# A nanobody against an NlpC/P60 family protein

The target was an NlpC/P60 family protein from Lachnospiraceae, and the binder a 125-residue nanobody. All structures and binding changes here were predicted by computation, not observed in experiments.

Target sequence: MQFVGNPYVYGGTSLTNGADCSGFVMSVYKNFGVSLPHSSSADRNVGTDVGGLENAQPGDIVCYTGHVGIYIGDGQIVHASTASTGIKISEADYRTPVAVRRVLP

Starting design: QVQLQESGGGLVQAGGSLRLSCAASGRIRVIIIMGWFRQAPGKEREFVATIPMASGSTYYTDSVKGRFTISRDNAKNTVYLQMNSLKPDDTAVYYCAALAVAYDSSGRQELGIYWGQGTQVTVSS

Predicted complex (target, then binder):
């Protein structure tokens, strides 16, 4: 199942029919037995703080004010971005991160 | 665009051992996590073990702790499940899964969850 290009839906948790930013992250990780909240603000406190993007590893969640994505290496994230753009890949520093959390210890 | 090929399943007596392998192939940018899942007849698929490919830290479901060991070889995009002290309750189809970023046929990048076809493990008493 591939996710890039799939729709963004506020409050959604469906990887195919619509997810919001934290719903996307939660639903991806649910497939691997990792339980994360459906809340971007709560995601700032999950797992272990890695101290910023310079310490990020693929799988870490990158948190922004009101938003969250999954770090995929090379300074990039995958995220459910907006209703007009859907799930996409962006530069991890396209906005200033407020936290980077490791949920795969 | 990612293929997972499982091997190593079979029939074994209780108390015995098996080693499962799962190799990922395709146009892979990065594998984030790999894991093993299993499904016994009439039951839902359940998590067995996972390993983040970057850190290598392992996580197991309670019923296999101390008996199963997941490991990885990042150079081969491969994970292993060493299953020791097998019990009849371990009988299931074992599936490999991966969360990965890969390239499609047009060269576009995509994040996906990929599953193997499964390998049967049967533990007889």
């Amino acid at each position: 199942m591939q996710f890039v290009g799939n729709p963004y839906v506020y409050g959604g948790t469906s990887l195919t029919n619509g997810a919001d930013c934290s719903g996307f992250v939660m639903s991806v990780y649910k497939n691997f037995g990792v339980s994360l909240p459906h809340s971007s603000s709560a995601d700032r406190n999950v797992g272990t703080d890695v101290g910023g993007l310079e310490n990020a590893q693929p799988g870490d969640i990158v948190c922004y004010t009101g938003h969250v994505g999954i770090y995929i290496g090379d300074g990039q994230i995958v995220h459910a971005s907006t209703a007009s753009t859907g799930i996409k890949i962006s530069e991890a520093d396209y906005r200033t991160p407020v936290a980077v959390r490791r949920v795969l210890p | 665009q990612v293929q997972l090929q499982e091997s190593g399943g079979g029939l074994v007596q209780a108390g015995g051992s098996l080693r499962l392998s799962c190799a990922a192939s395709g146009r892979i940018r990065v594998i984030i996590i790999m894991g093993w899942f299993r499904q016994a007849p009439g039951k839902e698929r359940e998590f067995v073990a996972t390993i983040p490919m970057a850190s290598g830290s392992t996580y197991y479901t309670d019923s296999v702790k101390g008996r199963f060991t997941i490991s990885r070889d990042n150079a081969k995009n491969t994970v292993y499940l060493q299953m020791n002290s097998l019990k009849p309750d371990d009988t299931a189809v074992y599936y490999c899964a991966a969360l990965a970023v890969a390239y499609d046929s047009s060269g576009r990048q995509e994040l996906g969850i990929y599953w193997g076809q499964g390998t049967q493990v049967t533990v007889s008493s």

Numbering runs sequentially along each chain, not by an antibody scheme. Residues belong to the binder unless labelled as the target's.

At the start, CDR3 made backbone hydrogen bonds with the target's N-terminus and laid Leu111 against target Phe3, Phe24 and Val78. Framework and loop residues surrounded helical target Phe32. In CDR1, Arg29 formed a salt bridge with target Asp74, while CDR2 lay by the target's C-terminus.

## CDR2 and the target's C-terminus

The first mutant was A54T/S55W. Ala54 had rested on target Gln57, and Ser55 had grazed target Gln57, Leu104 and Pro105. Per the model, the pair probably impaired recognition, and it was dropped. Trp55 lay against target Gln57, Gly59, Arg102 and Leu104 and hydrogen-bonded to the target backbone, while Thr54 made only faint contact. The extra contacts did not explain the loss.

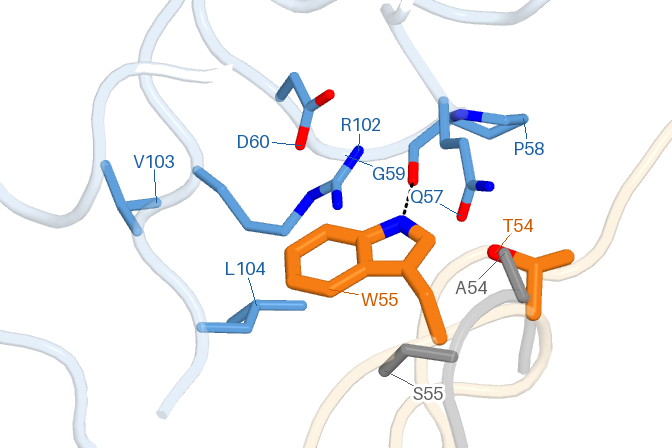
A54T/S55W near target Gln57, Arg102 and Leu104, with old side chains gray, new ones orange and target residues blue. These views use one predicted model apiece and draw its polar contacts as dashes; some don't hold up in repeat predictions, and the text doesn't count them.

P52M replaced a proline that had touched target Leu104. Judged against the starting design, it conferred improved predicted binding and became the working design. Met52 kept that contact and also reached target Tyr29 and Gly59, while Thr50 and Ser57 gained hydrogen bonds to the target backbone. The longer hydrophobic side chain probably filled space that proline could not.

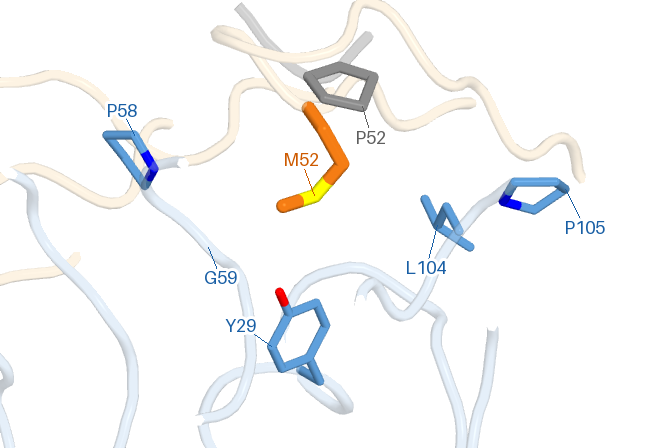
P52M beside target Tyr29, Gly59 and Leu104.

Y59F removed the hydroxyl from a ring lying on target Gly33 and Leu104. The modelled interaction was undisturbed, and Tyr59 stayed. Phenylalanine made the same contacts, suggesting that the hydroxyl contributed little.

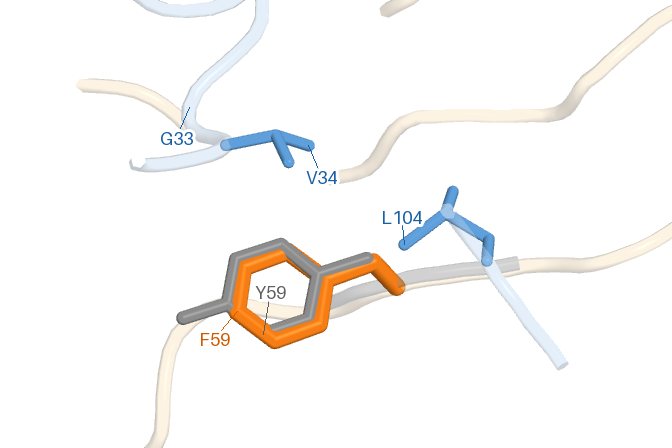
Y59F beside target Gly33 and Leu104.

## Around the target's Phe32

In I33Y/A98F, Ile33 had contacted target Tyr29 and Phe32, and Ala98 had only brushed the latter. Under these substitutions, the predicted interface became weaker, and neither was kept. The new rings found no new partners. Added bulk may have strained the packing, though either substitution could have been responsible.

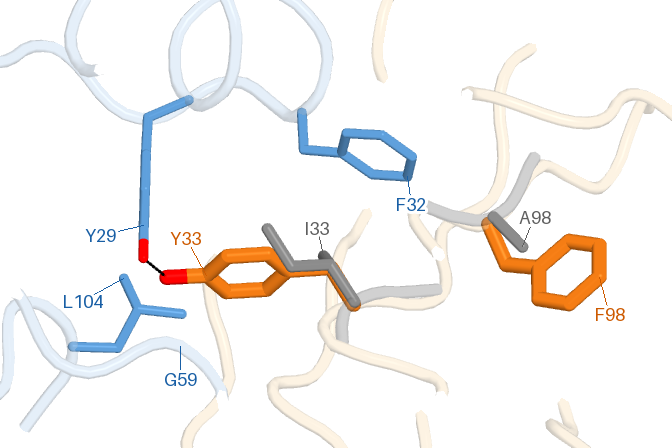
I33Y/A98F near target Tyr29 and Phe32.

I33L changed the branching of the same side chain against target Tyr29 and Phe32. The mutant was expected to bind as before and was not adopted. Leu33 held both contacts, so isoleucine's exact shape seemed unnecessary.

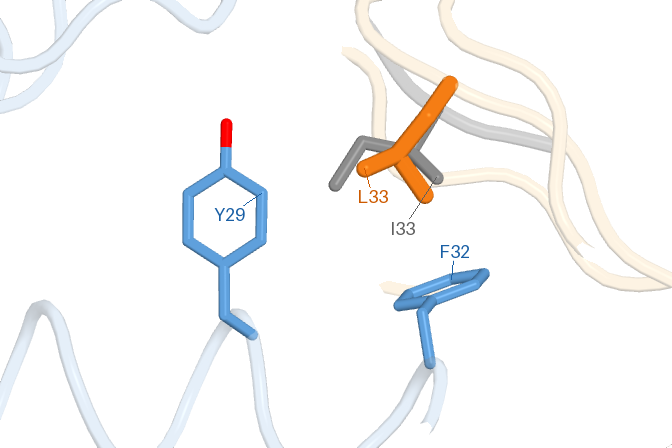
I33L against target Tyr29 and Phe32.

## CDR3 and the target's N-terminus

E110Q/L111F altered Glu110, which lay on target Gln2, and Leu111, which sat among target Phe3, Phe24 and Val78. The pair yielded a tighter predicted binder, and both substitutions entered the working design. Gln110 stayed on target Gln2. Phe111 preserved leucine's contacts, including the backbone hydrogen bond to target Phe3, and extended to target Val28 and Ile72. Fuller occupation of this hydrophobic pocket was a plausible cause, but removing the charge at 110 may also have mattered.

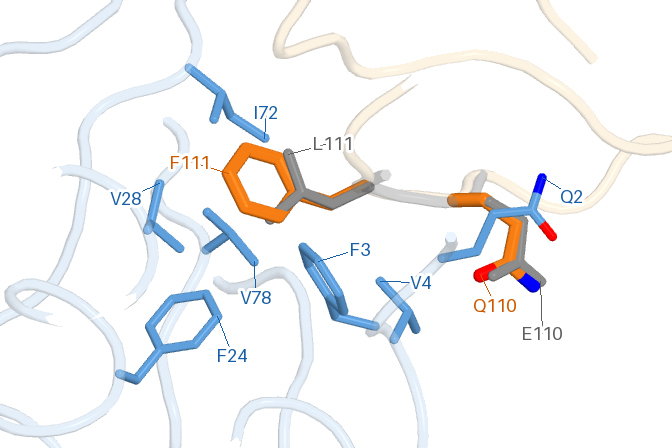
E110Q/L111F with target Gln2, Phe3, Phe24, Val28, Ile72 and Val78.

V101W/F111R replaced that pocket phenylalanine along with Val101, which had touched target Ile72. Per the model, the pair probably impaired recognition severely, and it was discarded. The mutant could not be placed reliably on the target, so its contacts were unknown. Burying a charge among hydrophobic residues would be costly, and tryptophan might not fit in valine's place.

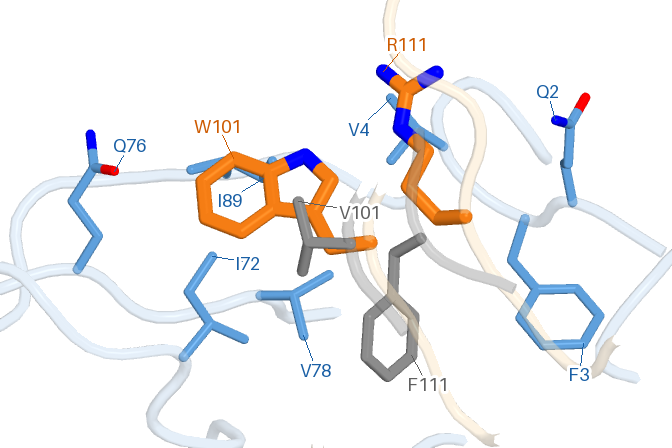
V101W/F111R overlaid on the working design's pose, near target Phe3, Ile72 and Val78.

## CDR1 and neighbouring positions

R29Q/Y59F combined the hydroxyl removal beside target Gly33 and Leu104 with replacement of Arg29, which had engaged target Ile72, Gly73, Asp74 and Gln76. Judged against the working design, it conferred essentially no change in predicted binding and was set aside. Phe59 packed as before, Gln29 hydrogen-bonded to target Asp74, and Gln109 picked up target Gln76. The salt bridge appeared replaceable by neutral hydrogen bonds.

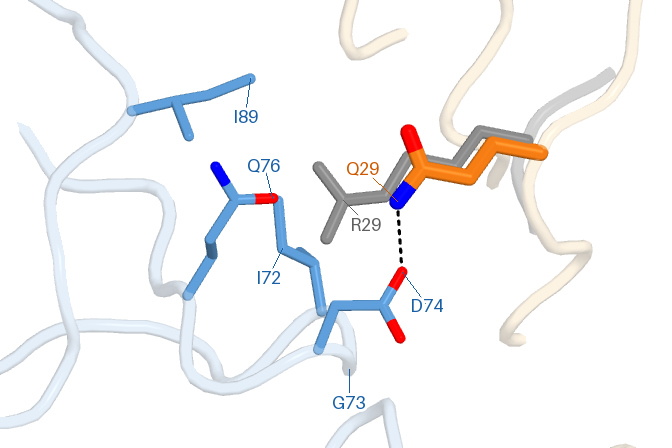
R29Q near target Ile72, Asp74 and Gln76.

I33M put an unbranched chain where isoleucine met target Tyr29 and Phe32. The computed interaction was undisturbed overall, and Ile33 remained. Met33 kept both partners, although Ile32, Thr50 and Met52 each lost a contact. The site apparently accepted various medium-sized hydrophobic residues.

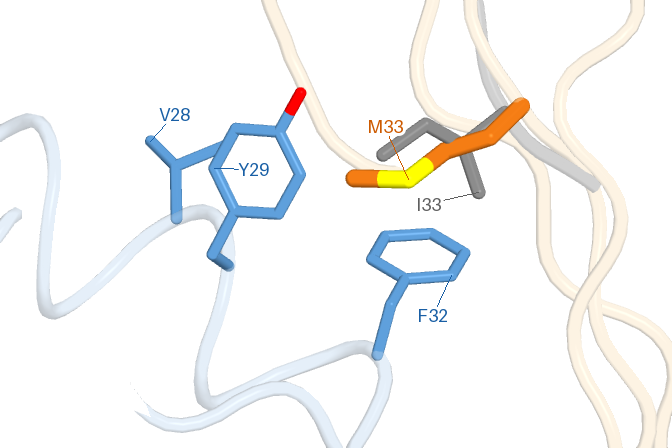
I33M beside target Tyr29 and Phe32.

G35V/I113F enlarged Gly35, which had skimmed target Phe32, and Ile113, which had contacted target Phe3, Asn31 and Phe32. Under this pair, the modelled interface became weaker, and it was rejected. Val35 now pressed on target Phe32 and Phe113 kept isoleucine's contacts, but Phe37 and Ala97 lost that target ring, and Met52 lost target Tyr29. The added volume may have displaced well-seated neighbours.

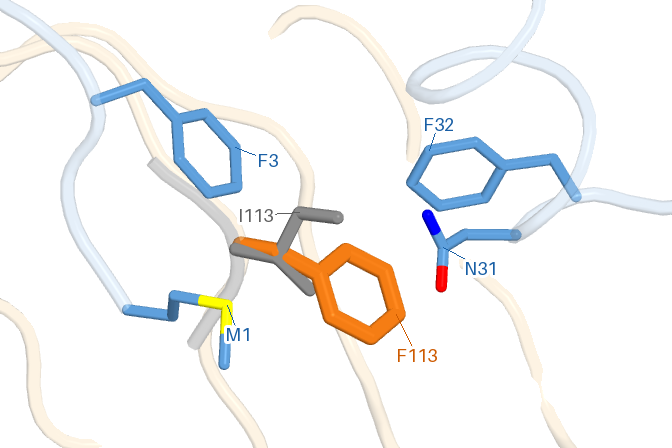
I113F with target Met1, Phe3, Asn31 and Phe32.

## Positions 110 and 111

Q110S/F111L shortened the glutamine on target Gln2 and returned the pocket residue to leucine. The mutant was predicted to bind less readily and was dropped. Leu111 touched only target Phe24 and Val78, without the backbone hydrogen bond, and Ser110 and Tyr114 no longer engaged target Gln2. This fitted a preference for a filled pocket, without separating the substitutions' effects.

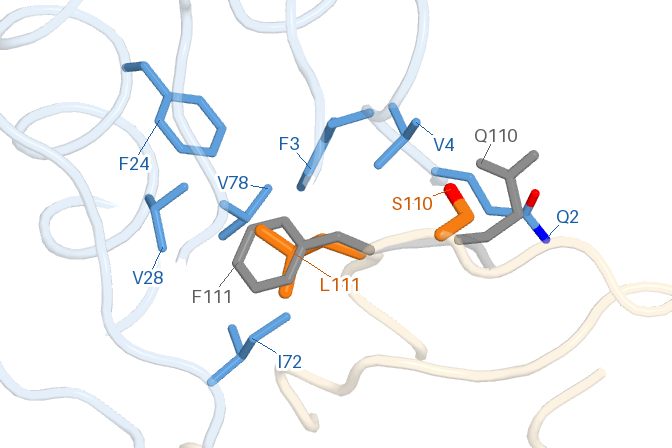
Q110S/F111L near target Gln2, Phe3, Phe24 and Val78.

## CDR2 and its surroundings

M52F/A54G replaced the methionine on target Tyr29, Gly59 and Leu104 and the alanine on target Gln57. It yielded a predicted binder equivalent to the working design and was not retained. Phe52 traded target Leu104 for target Val34 and Val103, Gly54 largely withdrew, and Phe111 lost target Ile72. Gains and losses seemed to balance.

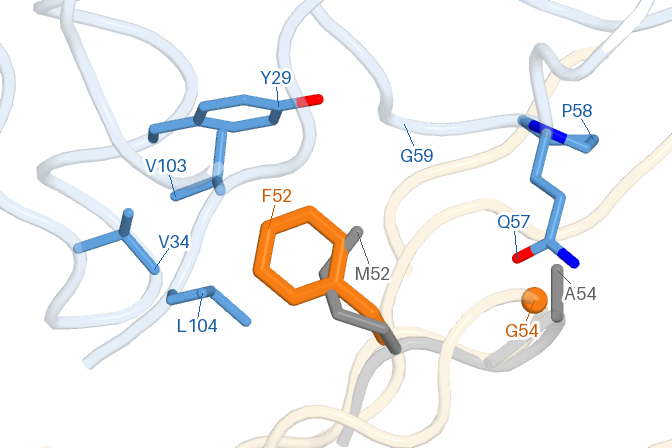
M52F/A54G near target Tyr29, Val34, Gln57 and Val103.

Y59T removed the ring resting on target Gly33 and Leu104. Per the model, it probably left recognition intact, and tyrosine was kept. Thr59 only grazed target Leu104, suggesting that even the ring contributed little.

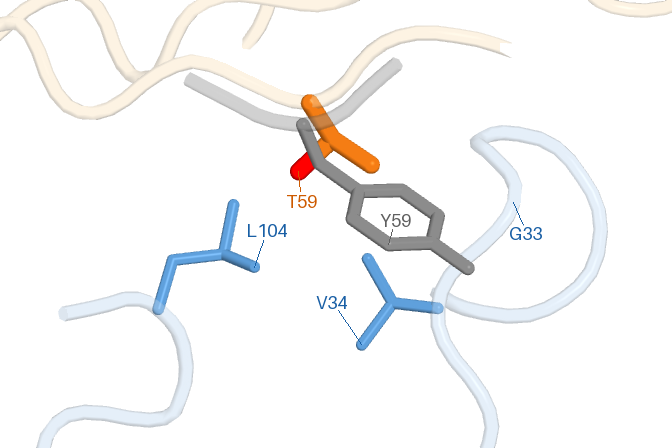
Y59T near target Gly33 and Leu104.

S55K lengthened a serine in faint contact with target Gln57 and Leu104. Judged against the working design, it conferred no appreciable change in predicted binding and was not carried forward. Lys55 touched target Pro105 but approached target Arg102, so repulsion may have offset the packing.

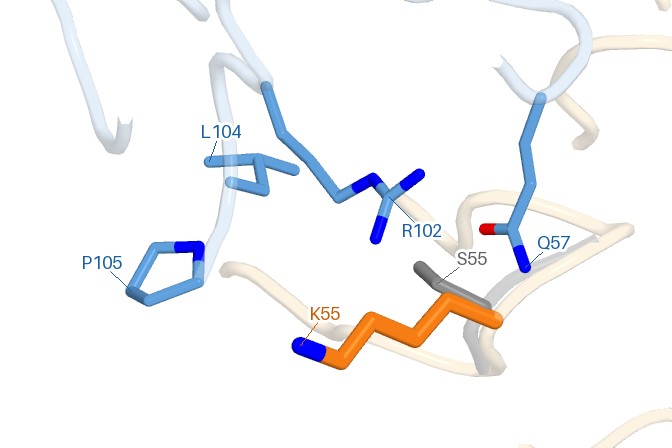
S55K near target Pro105 and Arg102.

Y59H placed a smaller, polar ring at tyrosine's site on target Gly33 and Leu104. The modelled interaction was undisturbed, and the working design stood. His59 retained both contacts and hydrogen-bonded to the backbone of target Gly33, a bond perhaps worth no more than one to water.

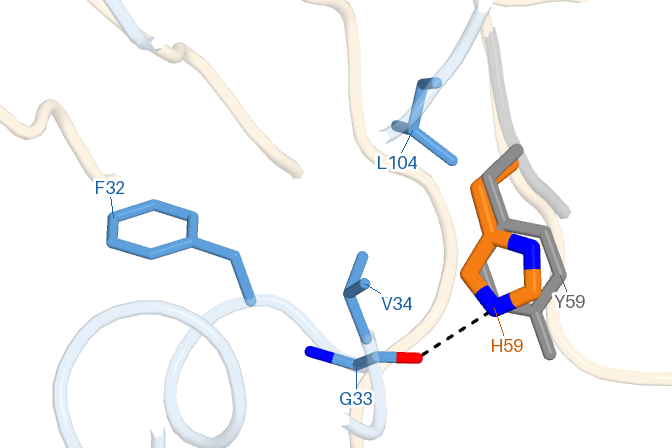
Y59H beside target Gly33 and Leu104.

V30W enlarged a CDR1 valine resting on target Pro58. Under this substitution, the predicted interface became weaker, and Val30 stayed. Trp30 lay instead on target Ile72, Gly73 and Asp74, hydrogen-bonding to the target backbone. Arg29 lost target Ile72 and Gly73, and Gln109 lost target Ile89. The indole seemed to disrupt its neighbours, though lost Arg29 contacts alone were a doubtful explanation, since Gln29 had been tolerated.

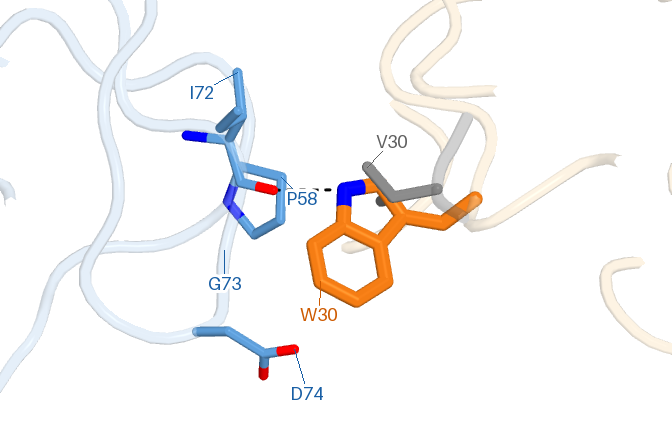
V30W among target Pro58, Ile72, Gly73 and Asp74.

M52F alone replaced the methionine on target Tyr29, Gly59 and Leu104. The mutant was expected to bind as before, and Met52 remained. The ring again reached target Val34 and Val103 while giving up target Leu104. Either large hydrophobic side chain apparently served.

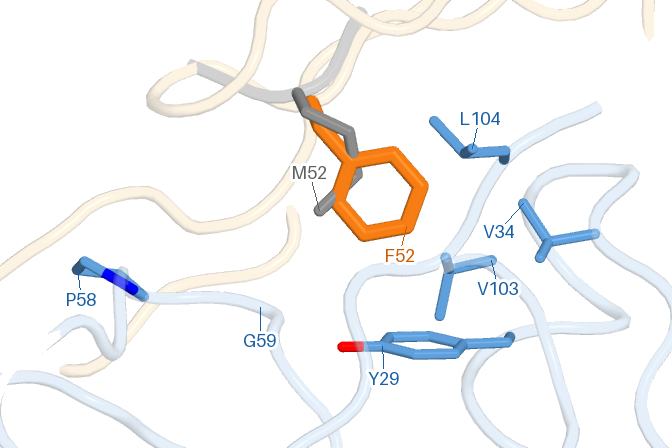
M52F beside target Tyr29, Val34, Gly59 and Val103.

S57G/A102S changed Ser57, which had hydrogen-bonded to the backbone of target Leu104 and Pro105, and CDR3's Ala102, which had no stable target contact. The pair yielded a tighter predicted binder and was kept. Gly57 only skimmed the target's C-terminus, but Ser55 now hydrogen-bonded to the backbone of target Leu104 and lay on target Pro105. Ser102 grazed target Gln2. Glycine may have let CDR2 settle differently, although neither substitution was tested alone.

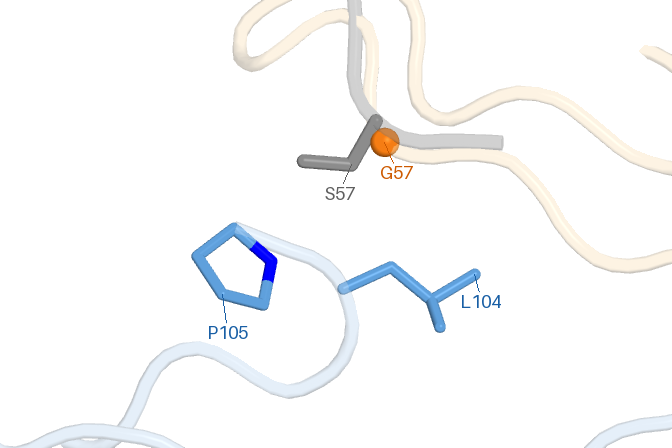
S57G beside target Leu104 and Pro105.

## What the target wants

The best design carried P52M, S57G, A102S, E110Q and L111F. Its predicted binding was far better than the starting design's, with a confidently modelled interface.

Final design: QVQLQESGGGLVQAGGSLRLSCAASGRIRVIIIMGWFRQAPGKEREFVATIMMASGGTYYTDSVKGRFTISRDNAKNTVYLQMNSLKPDDTAVYYCAALAVSYDSSGRQQFGIYWGQGTQVTVSS

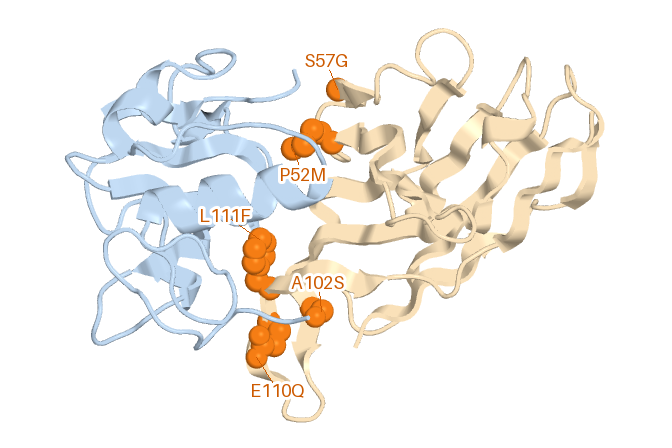
The final complex, with the target pale blue, the binder pale orange and side chains that differ from the start as orange spheres.

The predictions favored hydrophobic packing in three areas. Position 111 suited phenylalanine, alongside Gln110, filling the pocket of target Phe3, Phe24, Val28, Ile72 and Val78 while CDR3 hydrogen-bonded to the target's N-terminal backbone. Position 52 suited methionine or phenylalanine, reaching target Tyr29 and Gly59. Target Phe32 was enclosed by Phe37, Ala97, Leu99, Ile113 and position 33, where isoleucine, leucine and methionine served equally.

At the margins, position 59 was permissive and the Arg29 salt bridge appeared dispensable. Gly57 paired with Ser102 was favored.

The predictions disfavored tryptophan at 30 and, with the caveat that these came in pairs, added bulk around target Phe32, Thr54 with Trp55, Ser110 with Leu111, and especially Trp101 with Arg111. Extra contacts did not by themselves signal better predicted binding, particularly when neighbours lost theirs.